# Nanobody edits against a phytocyanin domain

The target is a phytocyanin domain-containing protein from Petrosaviidae.

Target sequence: MAKTLTYTISLLLATLLCLLTTSQAHIKIHIVGGSYGWKIPPTTTFYQDWAKNQTFLVGDKLMFLYTSGLQNVVVGSTEDDFATCQQKNVVDILYQGPSIAELTEAGTHYYYCSVGLHCEGGQKLKINVNASA

Starting nanobody, numbered sequentially: DVQLVESGGGVVQPGGSLRLSCVASGYTSGIIVVGWYRQAPGKEREKVAHITNDGKTFYADSAKGRFTISRDESKNTVYLQMNSLRPEDTAAYYCRAALWFGEADYWGQGTLVTVSS

Modelled complex:
Amino acid sequence: MAKTLTYTISLLLATLLCLLTTSQAHIKIHIVGGSYGWKIPPTTTFYQDWAKNQTFLVGDKLMFLYTSGLQNVVVGSTEDDFATCQQKNVVDILYQGPSIAELTEAGTHYYYCSVGLHCEGGQKLKINVNASA
Amino acid sequence: DVQLVESGGGVVQPGGSLRLSCVASGYTSGIIVVGWYRQAPGKEREKVAHITNDGKTFYADSAKGRFTISRDESKNTVYLQMNSLRPEDTAAYYCRAALWFGEADYWGQGTLVTVSS
Repeated sequence: MAKTLTYTISLLLATLLCLLTTSQAHIKIHIVGGSYGWKIPPTTTFYQDWAKNQTFLVGDKLMFLYTSGLQNVVVGSTEDDFATCQQKNVVDILYQGPSIAELTEAGTHYYYCSVGLHCEGGQKLKINVNASA
Repeated sequence: DVQLVESGGGVVQPGGSLRLSCVASGYTSGIIVVGWYRQAPGKEREKVAHITNDGKTFYADSAKGRFTISRDESKNTVYLQMNSLRPEDTAAYYCRAALWFGEADYWGQGTLVTVSS
């Protein structure tokens, strides 16, 4: 029992330290949409096209620039919710612009605005986050 | 700004068909998506279908296979073709448009659809 607890604590501390050092070594803040910011886009592919020019790593941050009340950021969890602009399986909703989302895990991440028809008009972002170095 | 005017609603028997029209005027070149919504008595307004300016379409499960959304760019008009109508399709139908330049969504005033024998 004492060895198991010691191993568990040591593993947790090592994992935490690794996350902290990885975050500081490779932190990049991505301004979603660049100077356009986060709003109804001029084309339905605008945010996906923006994302193609980026590399996203664990520890990076997304910054969504918008006026509070006009947009939001739904943090989704499923491809189906993202594709259909639904909120059946929401992780979080950010209401205060500017918003920051930290990329804490590798894999596919989903973000969209649920105000009006904004998501349907292309105010949505799917990214693939790579493990840090 | 845009203005949206719906038409084509009416009374129809179950199994019948109707075609709704949403005519846009104003700054229509800024429209990126048009959606059809409906509100049955005592229920919340729900999206039925939408079409983007590049022609991609989406349908709610209740509409899939029976309704078709389409766009005629030359007339600034979006259609909802409703086939195999059921009593549960009885509602006020509204179009809604989002414009990239204005940041706001716009609603039409609605058109009534009644499906009864």

All structures and binding changes here are computer predictions, not laboratory measurements.

## CDR1 and CDR3

Q: Binder I32, in CDR1, rests against target T43, T44 and G121. What does I32L do?

A: The mutant scores far below the starting design, which remains the incumbent. It cannot be placed reliably on the target. Leucine matches isoleucine in size, so the position of the branch may matter.

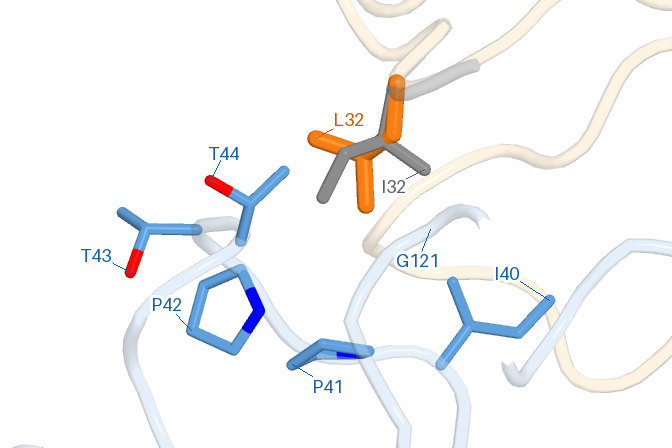
I32L beside target T43, T44 and G121, with the old side chain gray, the new one orange and target residues blue. Dashes in these pictures mark polar contacts in a single prediction; the text counts only contacts that most of the models share.

Q: Binder E103, in CDR3, only grazes target K39, I40, L70, Q71 and H118. How does E103A fare?

A: It is predicted to weaken binding greatly and is dropped. No dependable pose emerges, and the glutamate's faint contacts do not explain why.

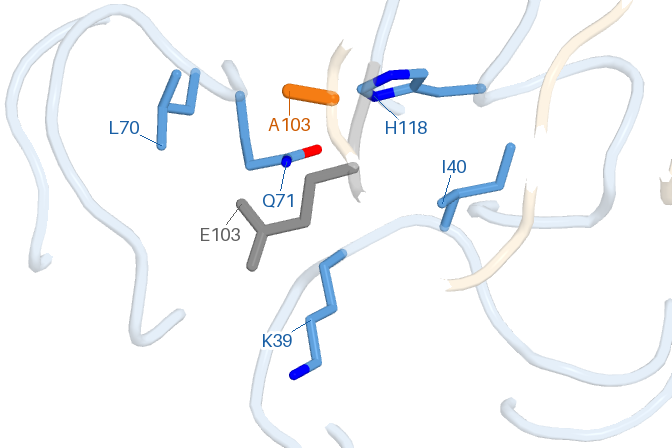
E103A near target K39, I40, L70, Q71 and H118.

Q: Binder V33 lies against target L117, E120 and G121, and binder R96 against target G116 and L117. What follows from V33D with R96F?

A: The modelled interaction gets much weaker, so the incumbent stays. The pose is uncertain. Aspartate may be unwelcome between the target's nonpolar L117 and acidic E120, though either edit could be responsible.

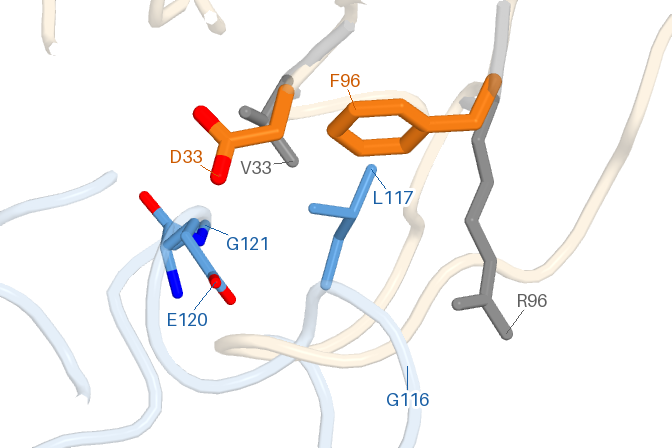
V33D and R96F, laid onto the earlier pose, with target G116, L117, E120 and G121.

Q: Binder W100 leans on target Y36 and P42, binder F101 has no lasting contact, and binder E103 has only faint ones. What about W100I, F101G and E103A together?

A: This mutant scores far above the incumbent and replaces it. Binder I100 still meets target P42, while the backbone of binder G101 hydrogen-bonds to target Y36 and the backbone of target I40. Binder A103 sits against target L70 and hydrogen-bonds through its backbone to target H118, and binder I32 gains target I40.

Smaller side chains plausibly let the CDR3 backbone approach the target. E103A is costly alone, so its effect appears to depend on its neighbors.

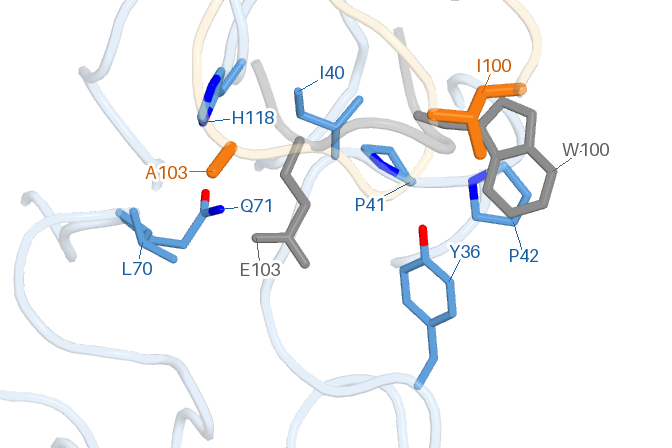
W100I and E103A with target Y36, I40, P42, L70 and H118.

## CDR2 and the flanks of CDR3

Q: Binder D54 hydrogen-bonds to target T44, binder L99 brushes target I40, and binder G101 bonds to target Y36 and I40. How do D54W, L99F and G101Y fare?

A: They are expected to reduce affinity sharply and are discarded. No convincing pose remains. All three add aromatic bulk, so crowding is plausible, but the blame cannot be divided.

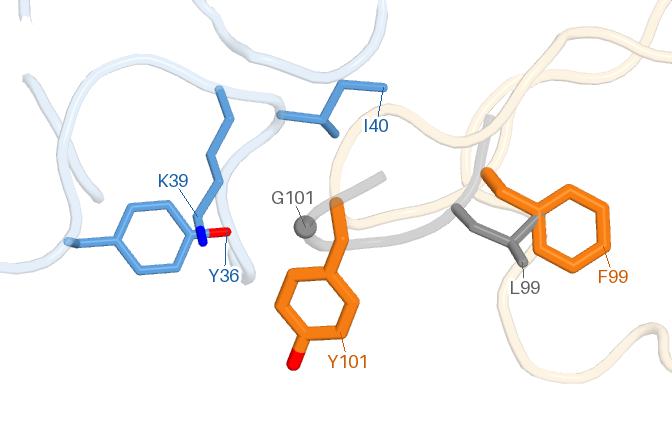
G101Y and L99F near target Y36, K39 and I40.

Q: Binder D105 contacts target G116 and hydrogen-bonds to the backbone of target L117. What does D105V do?

A: It scores below the incumbent and is not kept. Valine only skims target G116, and its side chain cannot hydrogen-bond, which probably accounts for the loss.

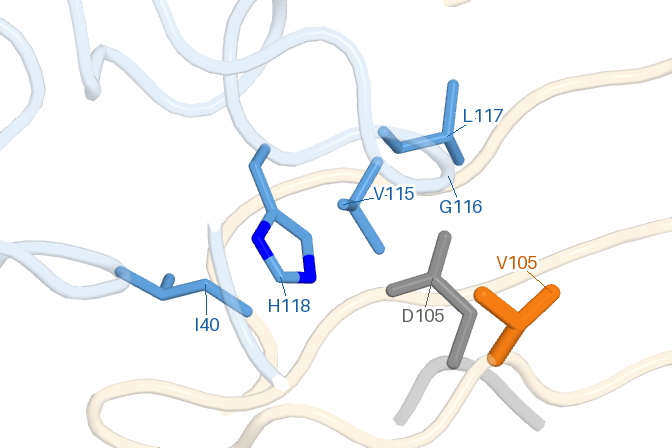
D105V beside target G116, L117 and H118.

Q: What happens with D54Y alone, at the CDR2 residue that hydrogen-bonds to target T44?

A: Predicted binding weakens greatly, and the aspartate stays. Tyrosine lies against target T43 and T44 without the hydrogen bond, suggesting that this polar patch prefers a short bonding partner to a broad ring.

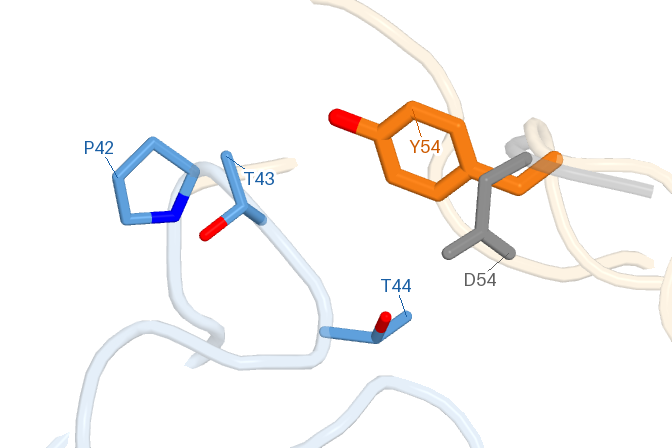
D54Y with target P42, T43 and T44.

Q: Binder F58, also in CDR2, makes no consistent contact with the target. What comes of F58G?

A: The modelled interaction gets stronger, and the mutant becomes the incumbent. Glycine makes no consistent contact either, but binder D54 now nestles against target T44. Removing the ring may let CDR2 settle differently.

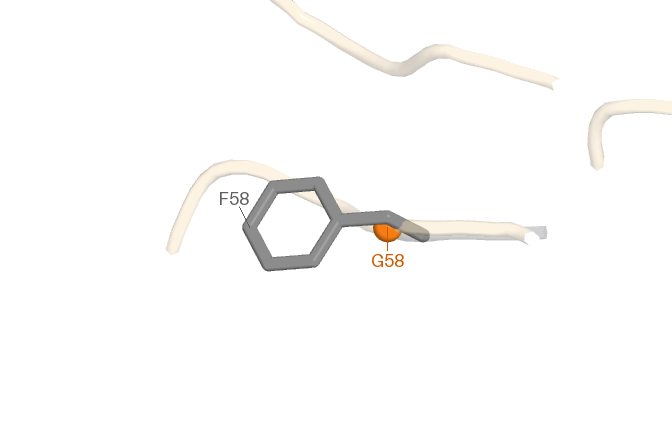
F58G, with no target residue close enough to be drawn.

Q: Binder L99 lightly touches target I40. How does L99V compare?

A: It scores about level with the incumbent, which is retained. Valine touches target I40 just as lightly. The bond from binder A103 to target H118 disappears, so it seems dispensable here.

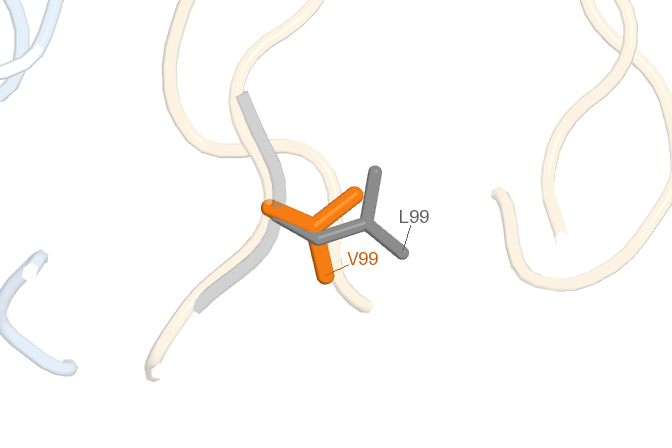
L99V, with no target residue near enough to appear.

## Across the three loops

Q: Binder G35 and N53 graze target L117 and T44, respectively, while binder D105 hydrogen-bonds to target H118 and the L117 backbone. What do G35W, N53H and D105L do?

A: The mutant scores far below the incumbent and is set aside. Its placement is unreliable. Leucine, like valine, cannot supply the aspartate's hydrogen bonds, though the added bulk at the other positions could also hurt.

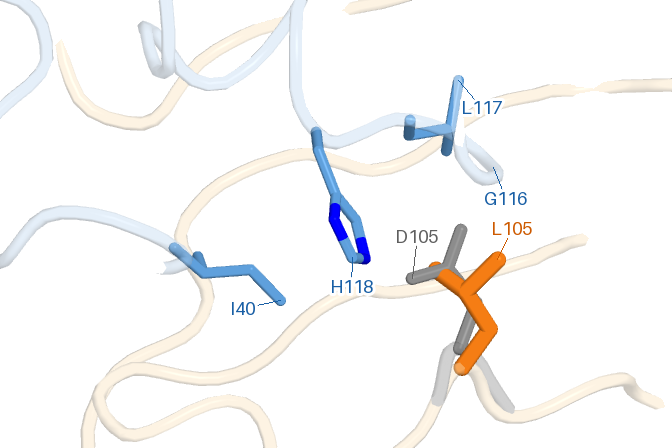
D105L, laid onto the earlier pose, near target G116, L117 and H118.

Q: Binder I32 contacts target I40, T43, T44 and G121, while binder A103 meets target L70 and bonds to target H118. What about I32V with A103T?

A: The pair is predicted to weaken binding substantially and is dropped. Binder V32 loses target T43 and T44, and binder T103 keeps target L70 but loses the hydrogen bond. Valine may be too short, or threonine too bulky.

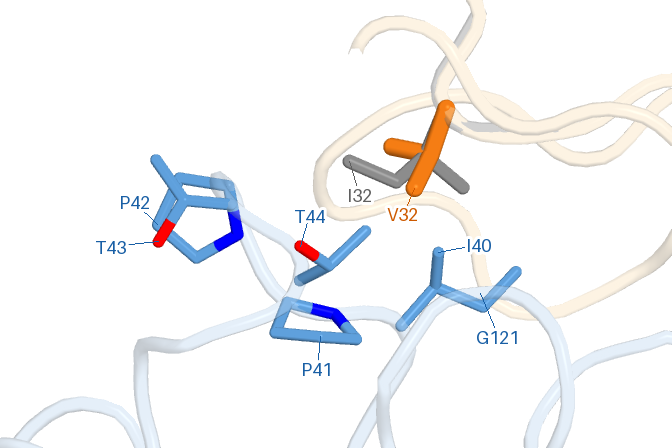
I32V with target I40, T43, T44 and G121.

Q: Binder I100 rests on target P42, and binder G101 bonds to target Y36 and I40. What if I100W and G101F bring back the starting residues?

A: The modelled interaction gets much weaker, and neither edit is kept. The backbone of binder W100 bonds to target Y36, but binder F101 finds no stable contact. Binder I32 loses target T43 and T44, and binder A103 its bond to target H118. As with E103A alone, alanine appears to pair poorly with these aromatic neighbors.

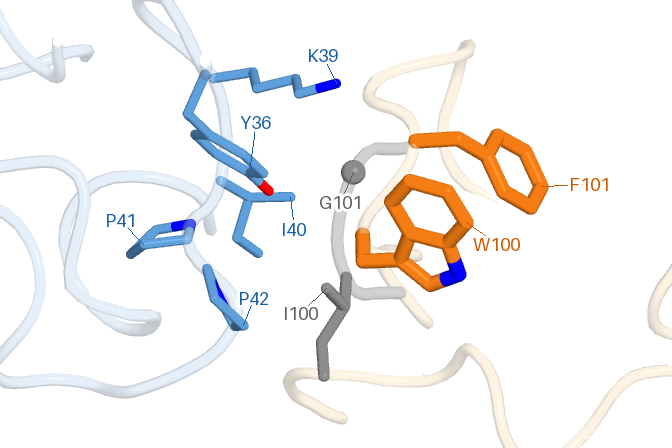
I100W and G101F near target Y36, I40 and P42.

Q: With binder I100 against target P42 and binder D105 bonded to target L117 and H118, how do I100M and D105N fare?

A: They are expected to enhance affinity, and both enter the incumbent. Methionine and asparagine preserve those contacts, so the bonds apparently need no negative charge. The backbone of binder G102 gains hydrogen bonds to target Q71 and the I40 backbone. CDR3 may sit more snugly, though neither edit can take sole credit.

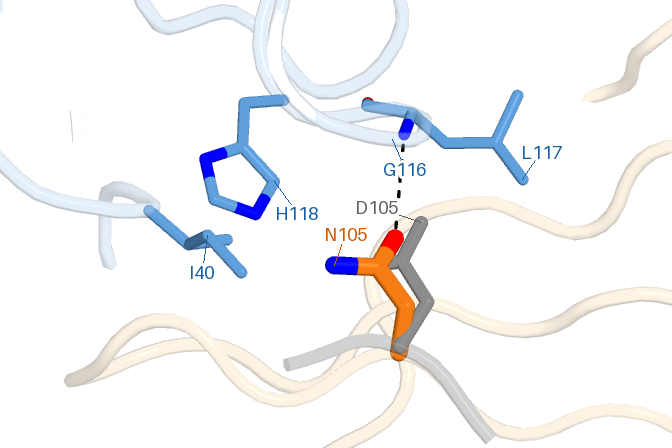
D105N beside target G116, L117 and H118.

## CDR3 and its surroundings

Q: Binder H50 presses on target E120, and binder R96 on target G116 and L117. What follows from H50G with R96Q?

A: The mutant scores far below the incumbent and is discarded. Binder G50 has no lasting contact, and binder Q96 only brushes target L117. Binder K47 gains a bond to the target G116 backbone, but binder I32 loses target T43 and T44, and binder G102 its bond to target I40. The larger side chains may help orient the whole nanobody.

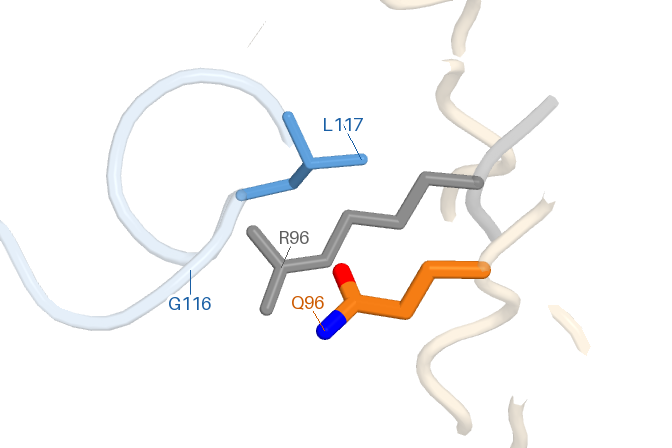
R96Q with target G116 and L117.

Q: Binder A98 skims target I40 and L117, binder A103 engages target L70 and H118, and binder A104 grazes target I40. What do A98G, A103T and A104I do?

A: They are predicted to weaken binding, so the alanines stay. Binder G98 only skims target I40, binder I104 makes no consistent contact, and binder T103 again lacks the bond to target H118. Binder I32 trades target T43 and T44 for P42, and binder G102 loses its bond to target I40. This suggests a shifted fit, with no single edit isolated.

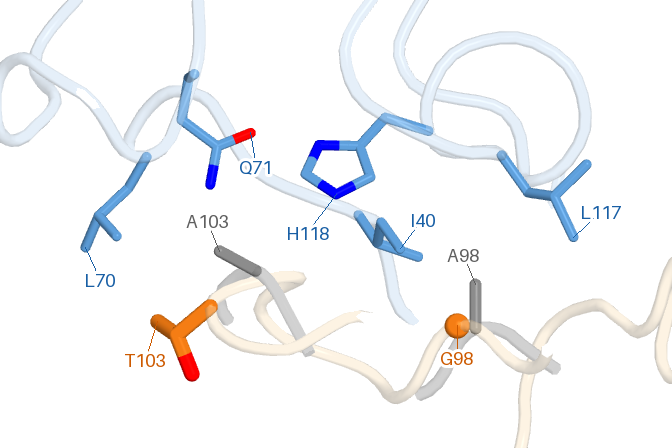
A103T and A98G near target I40, L70, L117 and H118.

Q: Binder G101 bonds through its backbone to target Y36 and I40. How does G101R fare?

A: It is expected to reduce affinity greatly, and glycine stays. Arginine holds no stable contact, binder I32 loses target T43 and T44, and binder V33 loses target E120. Consistent with the tyrosine and phenylalanine mutants, this spot probably needs glycine's small size or backbone flexibility.

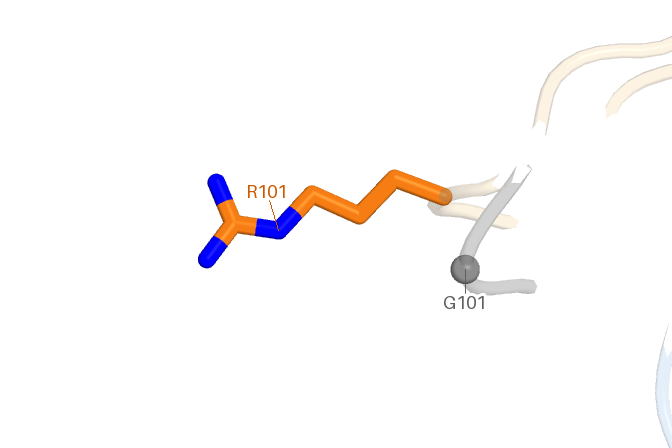
G101R, with the old binder laid onto the new pose and no target residue close enough to be drawn.

Q: Binder V34 and A104 lightly touch target L117 and I40, respectively, while binder D54 rests on and bonds to target T44. What about V34G, D54V and A104L?

A: The modelled interaction gets far weaker, and the incumbent stands. No trustworthy pose results. Valine cannot replace the aspartate's hydrogen bond, although the other edits may also disturb the loops.

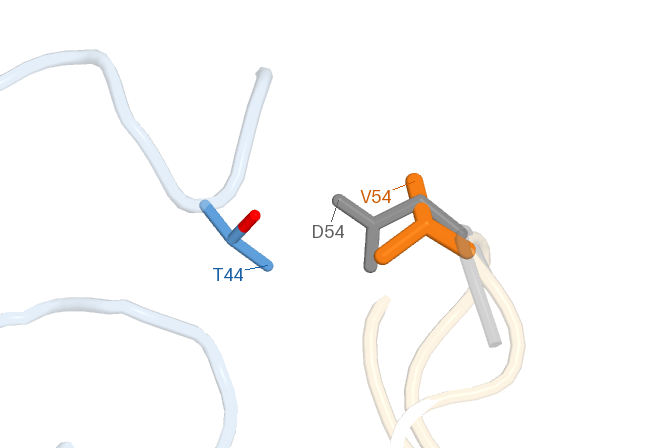
D54V beside target T44.

## The whole interface

The best design carries F58G, W100M, F101G, E103A and D105N. It scores far above the start, with a confidently predicted interface.

Final sequence: DVQLVESGGGVVQPGGSLRLSCVASGYTSGIIVVGWYRQAPGKEREKVAHITNDGKTGYADSAKGRFTISRDESKNTVYLQMNSLRPEDTAAYYCRAALMGGAANYWGQGTLVTVSS

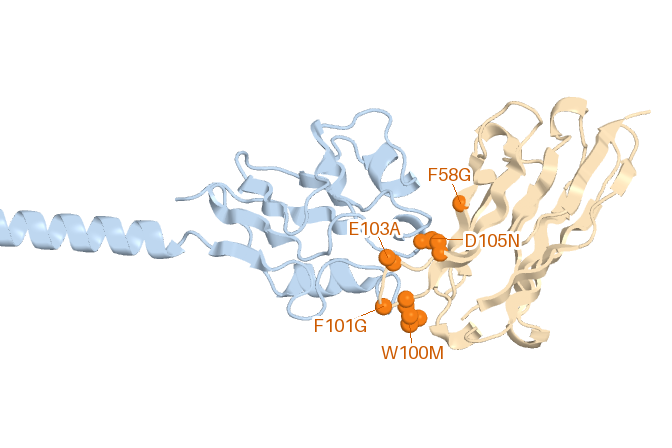
The final complex, with the target pale blue, the binder pale orange and side chains that differ from the start as orange spheres.

The predictions favor a CDR3 with small residues at binder positions 101 to 103, whose backbone hydrogen-bonds to target Y36, I40, Q71 and H118. Glycine at 101 has the clearest support. On either side, they favor a nonpolar chain such as methionine at 100 against target P42, and asparagine or aspartate at 105 to bond with target L117 and H118.

Elsewhere, the favored binder keeps I32 against target T43, T44 and G121, and D54 bonded to target T44, with glycine at binder position 58 apparently helping indirectly. Binder V33, Y37 and R96 surround target L117, while binder H50 and a salt bridge from binder K47 engage target E120.

The predictions argue against bulk at binder position 101, nonpolar residues at 105, large rings at 54, and even conservative swaps at 32.